# Design review: an antibody Fv against a Thioalkalivibrio single-stranded DNA-binding protein

The target is a single-stranded DNA-binding protein from Thioalkalivibrio, possibly one domain of it. The site spans exposed strands, their adjoining loops and a nearby helix, mixing nonpolar side chains with both kinds of charge.

Target sequence: MAAGGDAMIYASVHGRLGADPVAGETKTGKPMVRASVAIDVTPHNAEEPVWVSLLAFGAAAEALDRAAKGEMVTAQGRMTRGRYTGRDGSLRESWTLIPDAVLTARSARPSGKRRATA

Starting heavy and light variable domains: VH: EVQLVESGGGLVQPGGSLRLSCAASGYTFSSYGINWVRQAPGKGLEWVGRIKPRRGRTQYSGKFKGRFTISADTSKNTAYLQMNSLRAEDTAVYYCARSEFLYSGRLDVWGQGTLVTVSS VL: DIQMTQSPSSLSASVGDRVTITCRSSQSIEDEDLAIYFEWYQQKPGKAPKLLIYKVSTVESGVPSRFSGSGSGTDFTLTISSLQPEDFATYYCFQKEQSKGTFGQGTKVEIK

Predicted structure:
């Protein structure tokens, strides 16, 4: 009889956004920001990237929403795999990460904070 | 009280330029989107575009490609609509409207509008 | 871009009538994760538009309960269960897909 421990994937991913993030609410009304990150998992083989969907909430959502298409982002959190049937009938994988943290080069720059004028 | 006030409308000749302002007050400006919506006399509403002021990210209706530019100055709590190469069909009342930070819709607060007339 | 077509373009009704306005999108409006961004606005002559309904069916705070919204896919509906004198206005549907918004052409509601 198994003990009550919960195994999960906790991951950190680093990659470029494929499009601008999309902001909205989940179907139950929780504010959320979604984006897709391209992850190079075969850097020596130049194979297609693995795409990871980021579903971000709270402060992570605010940070993600400040990013744009083509920017590098780093995100860490719970990661899960789903499966779905493609248009051609093939079984495909989807990867989703619920980040605890999202970082970009510009993720936390305060409004109005400026260095001295030139 | 949350308030948006448009200004800068007026009469301009075809081919001219005009910059509209949307002054915001009563809330944290950088936490909401600002949308521009126009309405020609006797016609319906037309979405022009929006800006998310924190990073200045914009989105536009395809109809206005290259002629209109939306910007914001967070130190002045003001968004702008720069209109160039104006045509008679650009004659309209121009509204600014606030949208929720994580939505780009739900336009919950509107200004009273400023009239732009493009005529010889 | 998605086009929004409202029906009817205008209507006349009496106080107390049930009024139904429909809006059809040129493409199905669906999302796996996010709520559907579909909204209804009211505009009276000489005034700015006023938000009534967002996310298809959520009534904005301060809007009377006689206003309701429904729909999915390509077909969306605004219903006024019992028309009041202050409801004479033009009504617009609005959608936002892929960060670009589109209004319908409007439906004018007049009292007989």
């Amino acid at each position: 009889m198994a003990a009550g421990g919960d195994a999960m994937i906790y991951a950190s991913v680093h990659g470029r956004l494929g499009a601008d993030p999309v902001a909205g609410e989940t179907k139950t009304g929780k504010p959320m920001v979604r984006a897709s990150v391209a992850i190079d998992v075969t850097p020596h083989n130049a194979e297609e990237p693995v795409w990871v969907s980021l579903l971000a909430f709270g402060a992570a959502a605010e940070a993600l929403d400040r990013a744009a298409k083509g920017e590098m982002v780093t995100a860490q959190g719970r990661m899960t795999r789903g499966r779905y049937t493609g248009r051609d009938g093939s079984l495909r994988e989807s990867w989703t990460l619920i980040p605890d943290a999202v970082l970009t080069a510009r993720s936390a720059r305060p409004s109005g904070k400026r260095r001295a004028t030139a | 009280e949350v308030q948006l006030v448009e200004s800068g409308g007026g009469l301009v000749q075809p081919g001219g330029s005009l910059r509209l302002s949307c002054a915001a007050s009563g809330y944290t400006f950088s936490s909401y989107g600002i949308n521009w919506v126009r309405q020609a006399p006797g016609k319906g509403l037309e979405w022009v575009g929006r800006i998310k002021p924190r990073r200045g990210r914009t989105q536009y209706s395809g109809k206005f490609k290259g002629r209109f530019t939306i910007s914001a100055d967070t130190s002045k709590n003001t968004a702008y609509l720069q209109m160039n190469s104006l045509r008679a069909e650009d004659t309209a009342v121009y509204y600014c409207a606030r949208s929720e930070f994580l939505y780009s819709g739900r336009l919950d607060v509107w200004g009273q509008g400023t009239l732009v007339t493009v005529s010889s | 871009d998605i086009q929004m077509t409202q029906s009817p373009s205008s209507l006349s009704a009496s106080v107390g009538d049930r009024v139904t306005i429909t809006c059809r999108s040129s493409q199905s409006i669906e999302d796996e994760d996010l709520a559907i961004y579909f909204e209804w606005y009211q505009q009276k002559p000489g005034k700015a538009p006023k938000l009534l309904i967002y996310k298809v069916s959520t009534v904005e705070s301060g809007v009377p309960s006689r206003f309701s919204g429904s729909g999915s896919g390509t077909d969306f509906t605004l219903t006024i269960s019992s028309l009041q004198p202050e409801d004479f206005a033009t009504y617009y549907c609005f959608q936002k897909e892929q960060s670009k918004g589109t209004f319908g052409q409007g439906t004018k509601v007049e009292i007989k």

Numbering runs sequentially along each chain and follows no antibody scheme. All structures and binding changes here are computed predictions, and none is measured.

In the starting model, CDR-L1 and CDR-H3 meet the target strand running from V22 to T26, with CDR-L1 also reaching target K27, M32 and R34. CDR-H2 faces the helix carrying target D65 and R66. Each step is compared with the baseline, the best design up to that point.

## Step 1: light L34F

Carrying light L34F in CDR-L1, the binder is predicted to bind better than the starting design. Leucine rests against target V22, G24 and M32. Phenylalanine keeps those contacts, extends to target A23 and R34, and forms a hydrogen bond from its backbone to target K27. The broad, flat ring probably covers this largely nonpolar patch more fully. The mutation joins the baseline.

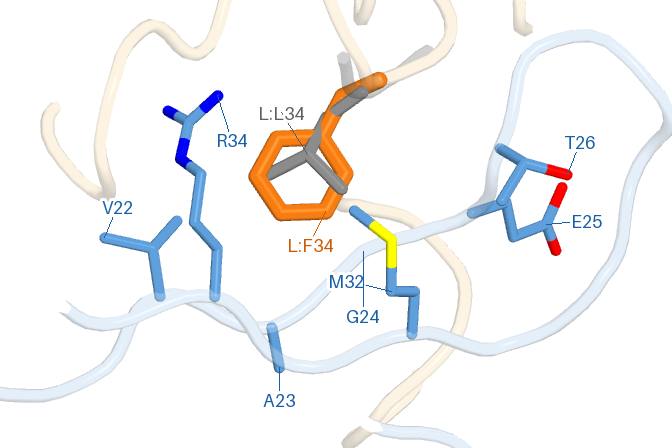
Light L34F beside target V22 to T26, M32 and R34, with the old side chain gray, the new one orange and target residues blue. The close-ups each come from a single predicted structure, whose polar contacts are dashed; the text counts only contacts that most of the models share.

## Step 2: light S99N

The light S99N variant, set against the baseline, is modelled as a roughly equivalent binder. The serine, in CDR-L3, has no consistent contact with the target. Asparagine reaches far enough to hydrogen-bond to the backbone of target P21, but the binder also shifts its placement, which may offset the new bond. Serine stays.

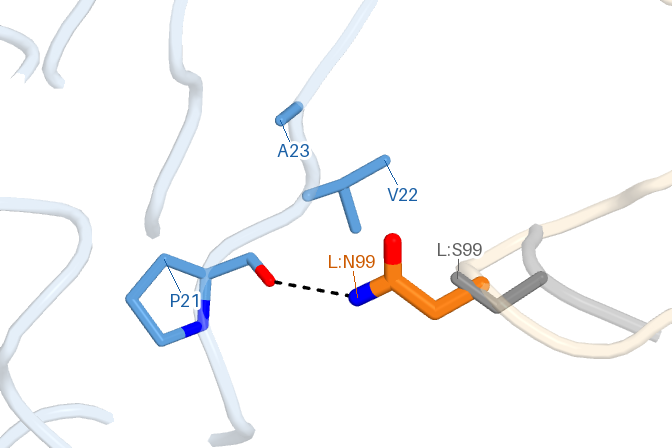
Light S99N with target P21, V22 and A23.

## Step 3: heavy G56L

Heavy G56L, in CDR-H2, is expected to leave affinity about where it is. Glycine makes no lasting contact, whereas leucine lies against target R114, and neighbouring heavy R55 picks up packing with target R106. Both target arginines sit in a loop region near the chain's end, where added contact may be worth little. The mutation is not kept.

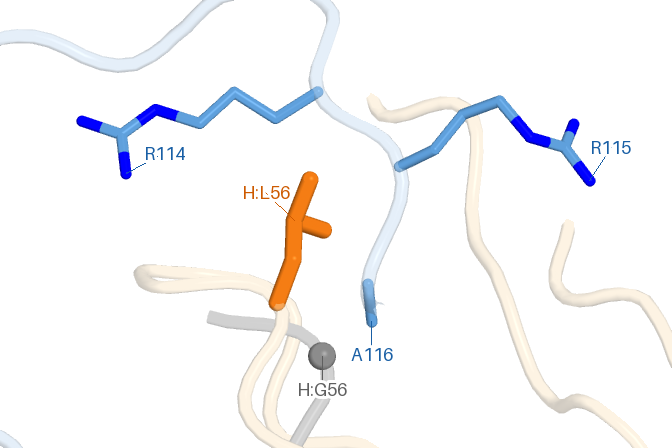
Heavy G56L with target R114, R115 and A116.

## Step 4: heavy R55E

With heavy R55E in CDR-H2, the binder is predicted to bind much as the baseline does. In this comparison, the arginine lies against target R66, hydrogen-bonds to its backbone and forms a salt bridge with target E71. Glutamate keeps only the packing and brings a like charge close to target D65, while heavy R57 gains a salt bridge with target D20. Losses and gains plausibly cancel on this surface of mixed charge. Arginine stays.

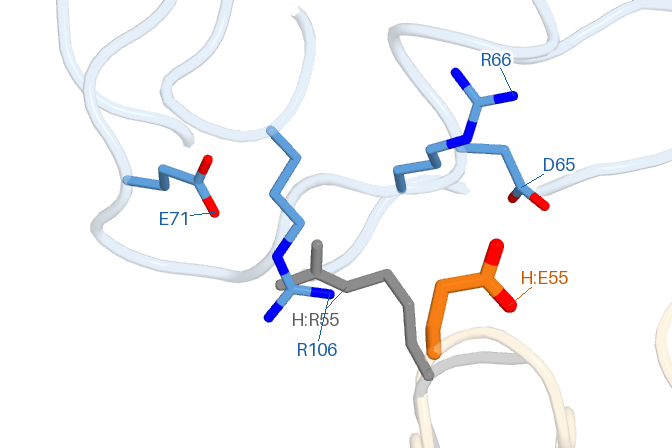
Heavy R55E with target D65, R66, E71 and R106.

## Step 5: light F34R

Carrying light F34R, the binder is severely impaired in predicted binding relative to the baseline. Phenylalanine covers target V22, A23, G24, M32 and R34, but the arginine variant cannot be placed reliably, so its contacts are unknown. A flexible, positive side chain is probably a poor substitute for a ring on a nonpolar patch bordered by target R34. Phenylalanine is retained.

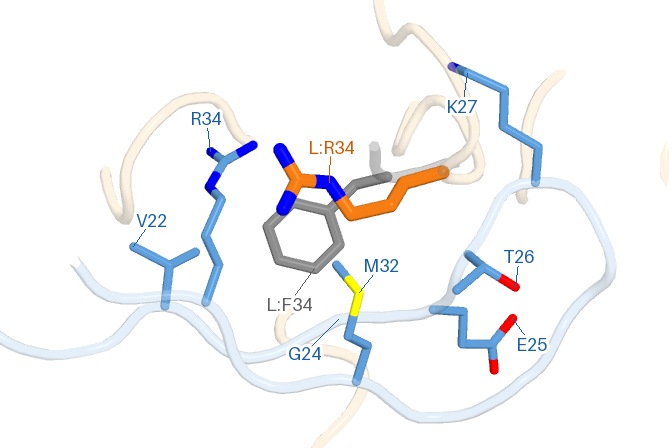
Light F34R laid onto the baseline pose, with target V22, G24 to K27, M32 and R34.

## Step 6: light F34W

The light F34W variant is computed to be a far weaker binder than the baseline. No dependable binding arrangement emerges to compare with phenylalanine's fit across the target strands. Tryptophan is also aromatic, so that property alone seems insufficient, and its larger double ring may not fit the available space. The baseline stands.

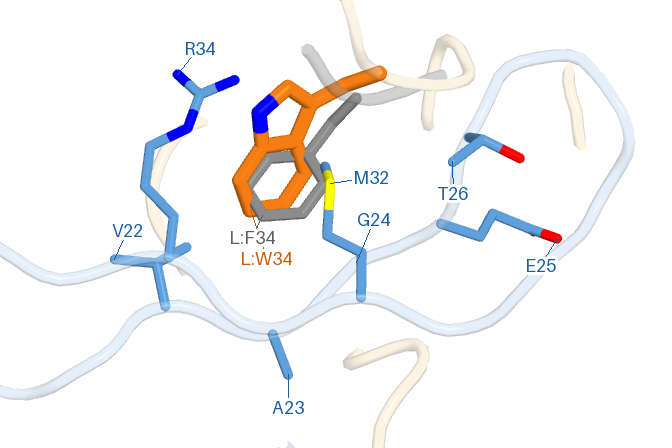
Light F34W with target V22 to T26, M32 and R34.

## Step 7: light D33T

Light D33T, in CDR-L1, is expected to lower affinity for the target. Aspartate forms a salt bridge with target R34 and sits against target M32 and L55. Threonine offers a hydrogen bond to the same arginine but loses the charge pairing and the packing. Either loss could account for the decline, and aspartate stays.

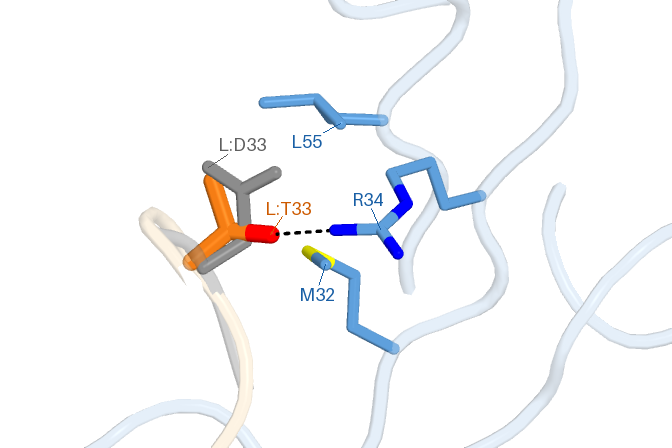
Light D33T with target M32, R34 and L55.

## Step 8: light A35F

With light A35F in place, the binder is predicted to bind much worse. This CDR-L1 alanine makes a backbone-to-backbone hydrogen bond with target E25, while the variant has no trustworthy modelled position. Such a bond requires the main chains to approach closely, and a bulky ring may prevent that. The mutation is dropped.

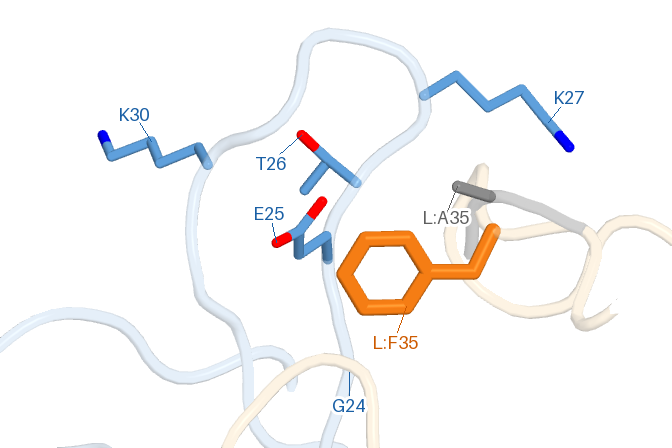
Light A35F laid onto the baseline pose, with target G24 to K27 and K30.

## Step 9: light D31G

Carrying light D31G in CDR-L1, the binder falls far below the baseline in computed binding. Aspartate pairs with the charge of target R34, and its backbone hydrogen-bonds to target K27. How the glycine variant would sit is unresolved. Glycine removes the carboxylate and may also loosen the loop, effects this step cannot separate. Aspartate is kept.

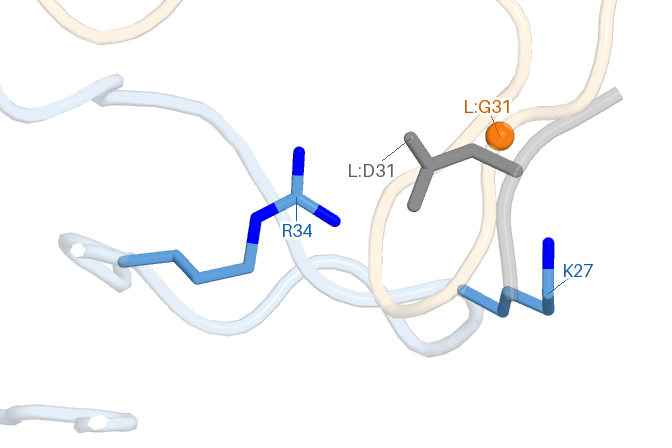
Light D31G with target K27 and R34.

## Step 10: light A35N

The light A35N variant, set against the baseline, is predicted to be a much weaker binder. Its placement is too uncertain to show whether alanine's backbone bond to target E25 survives. Polar asparagine and nonpolar phenylalanine both fare badly here and both are larger than alanine, which suggests a limit on size. Alanine stays.

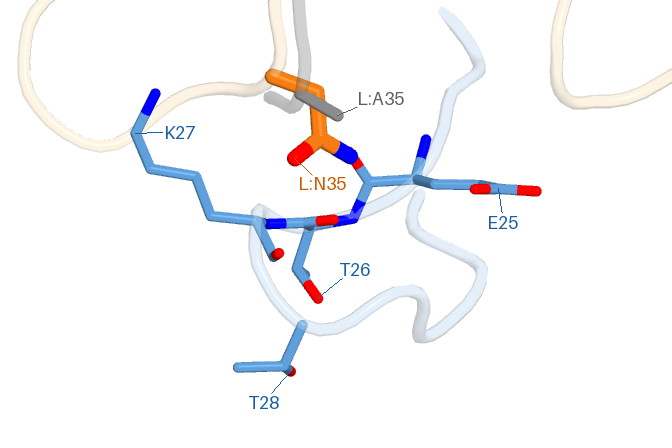
Light A35N laid onto the baseline pose, with target E25 to T28.

## Step 11: heavy L102N

Heavy L102N, in CDR-H3, is expected to leave affinity essentially intact. Leucine touches target A23 and D65 and shares a main-chain hydrogen bond with target G24. Asparagine retains only the contact with target A23. The contacts do not explain why these losses carry no clear cost. The baseline keeps leucine.

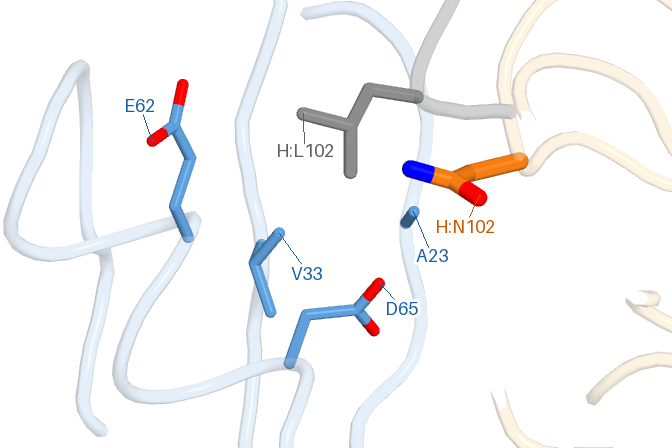
Heavy L102N with target A23, V33, E62 and D65.

## Step 12: light F34Y

With light F34Y in place, the binder is modelled as binding far worse than the baseline. Phenylalanine's packing across the strands gives way to a complex too uncertain to interpret. Tyrosine adds only a hydroxyl, so the patch may tolerate little extra length or polarity at the ring's tip. The mutation is not carried forward.

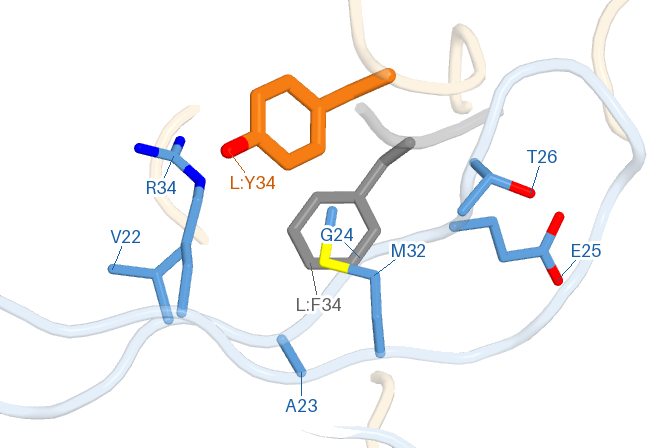
Light F34Y with target V22 to T26, M32 and R34.

## Step 13: light D31A

Carrying light D31A, the binder is greatly impaired in predicted binding. Alanine cannot reproduce aspartate's salt bridge with target R34, and the variant finds no reliable position on the target. Alanine lacks glycine's unusual flexibility yet also fares badly, making the missing carboxylate the likelier shared cause. Aspartate remains.

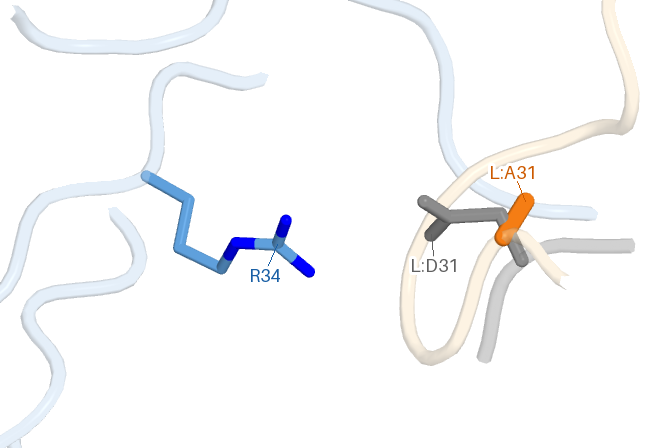
Light D31A with target R34.

## Step 14: light Y37E

The light Y37E variant, set against the baseline, is predicted to be a stronger binder. The CDR-L1 tyrosine lies against target G24 and hydrogen-bonds to the backbone of target E25. Glutamate only grazes target A23, G24 and E25, so its own contacts do not explain the gain. Elsewhere, the backbone of light E32 acquires a hydrogen bond to target K27, suggesting that the loop may settle differently. The baseline becomes light L34F/Y37E.

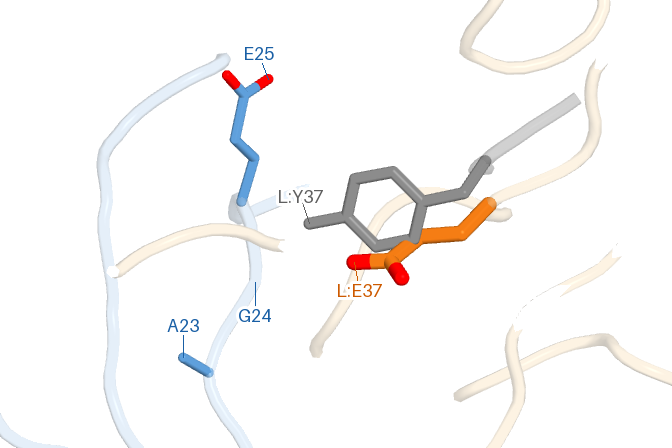
Light Y37E with target A23, G24 and E25.

## Step 15: light F34Y alongside light E37

Light F34Y, made on the updated baseline, is expected to lower affinity. Here phenylalanine contacts target V22 through E25, M32 and R34. Tyrosine keeps that packing and adds hydrogen bonds to the backbones of target V22, M32 and R34, while light D33 loses contact with target L55. The added bonds may not repay the cost of stripping water from the hydroxyl and making room for it. The decline is milder than in step 12, but phenylalanine is favored in both settings and stays.

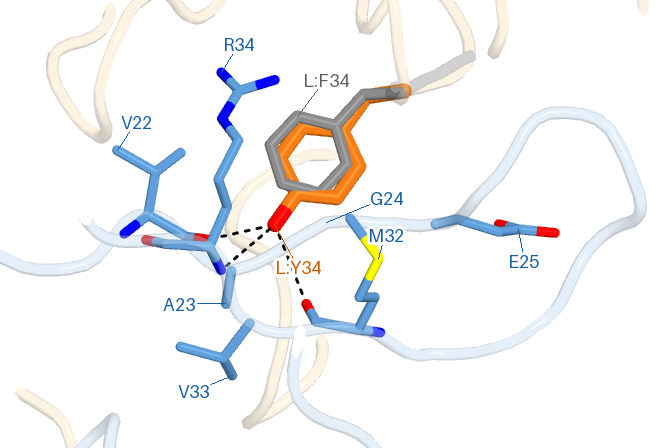
Light F34Y with target V22 to E25 and M32 to R34.

## Light L34F/Y37E

The best design overall carries light L34F/Y37E with an unchanged heavy chain. It is predicted to bind far better than the start, with moderate confidence in the modelled interface.

Final sequences: VH: EVQLVESGGGLVQPGGSLRLSCAASGYTFSSYGINWVRQAPGKGLEWVGRIKPRRGRTQYSGKFKGRFTISADTSKNTAYLQMNSLRAEDTAVYYCARSEFLYSGRLDVWGQGTLVTVSS VL: DIQMTQSPSSLSASVGDRVTITCRSSQSIEDEDFAIEFEWYQQKPGKAPKLLIYKVSTVESGVPSRFSGSGSGTDFTLTISSLQPEDFATYYCFQKEQSKGTFGQGTKVEIK

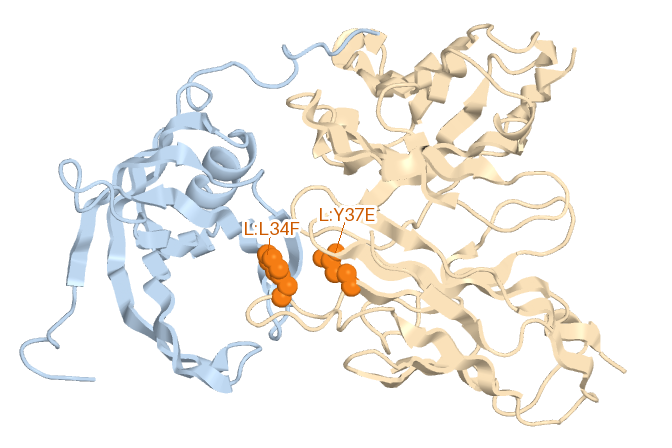
The whole complex, with the target pale blue, the binder pale orange and the light L34F/Y37E side chains as orange spheres.

## What this target wants from a binder

The predictions favor a closely fitted CDR-L1 on the target strands. Light position 34 does best with phenylalanine over target V22 through E25, M32 and R34. Leucine covers less, and arginine, tryptophan and tyrosine are best avoided. Light positions 31 and 33 favor aspartates paired with target R34, and every neutral replacement tried lowers predicted binding. Light position 35 favors a small alanine where its backbone meets target E25. At light position 37, glutamate is preferred to tyrosine, possibly through an indirect effect on the loop.

Around this core, the final model pairs light K55 with target E25, heavy K52 with target D65 and heavy R54 with target E62, while heavy Y103 rests on target G24 and E25. Those positions are untested. The mutations tried at heavy 55, 56 and 102 and light 99 make little predicted difference. Overall, the predictions favor preserving the acidic residues and snug nonpolar fit of CDR-L1 over adding bulk there or extra contacts at the rim.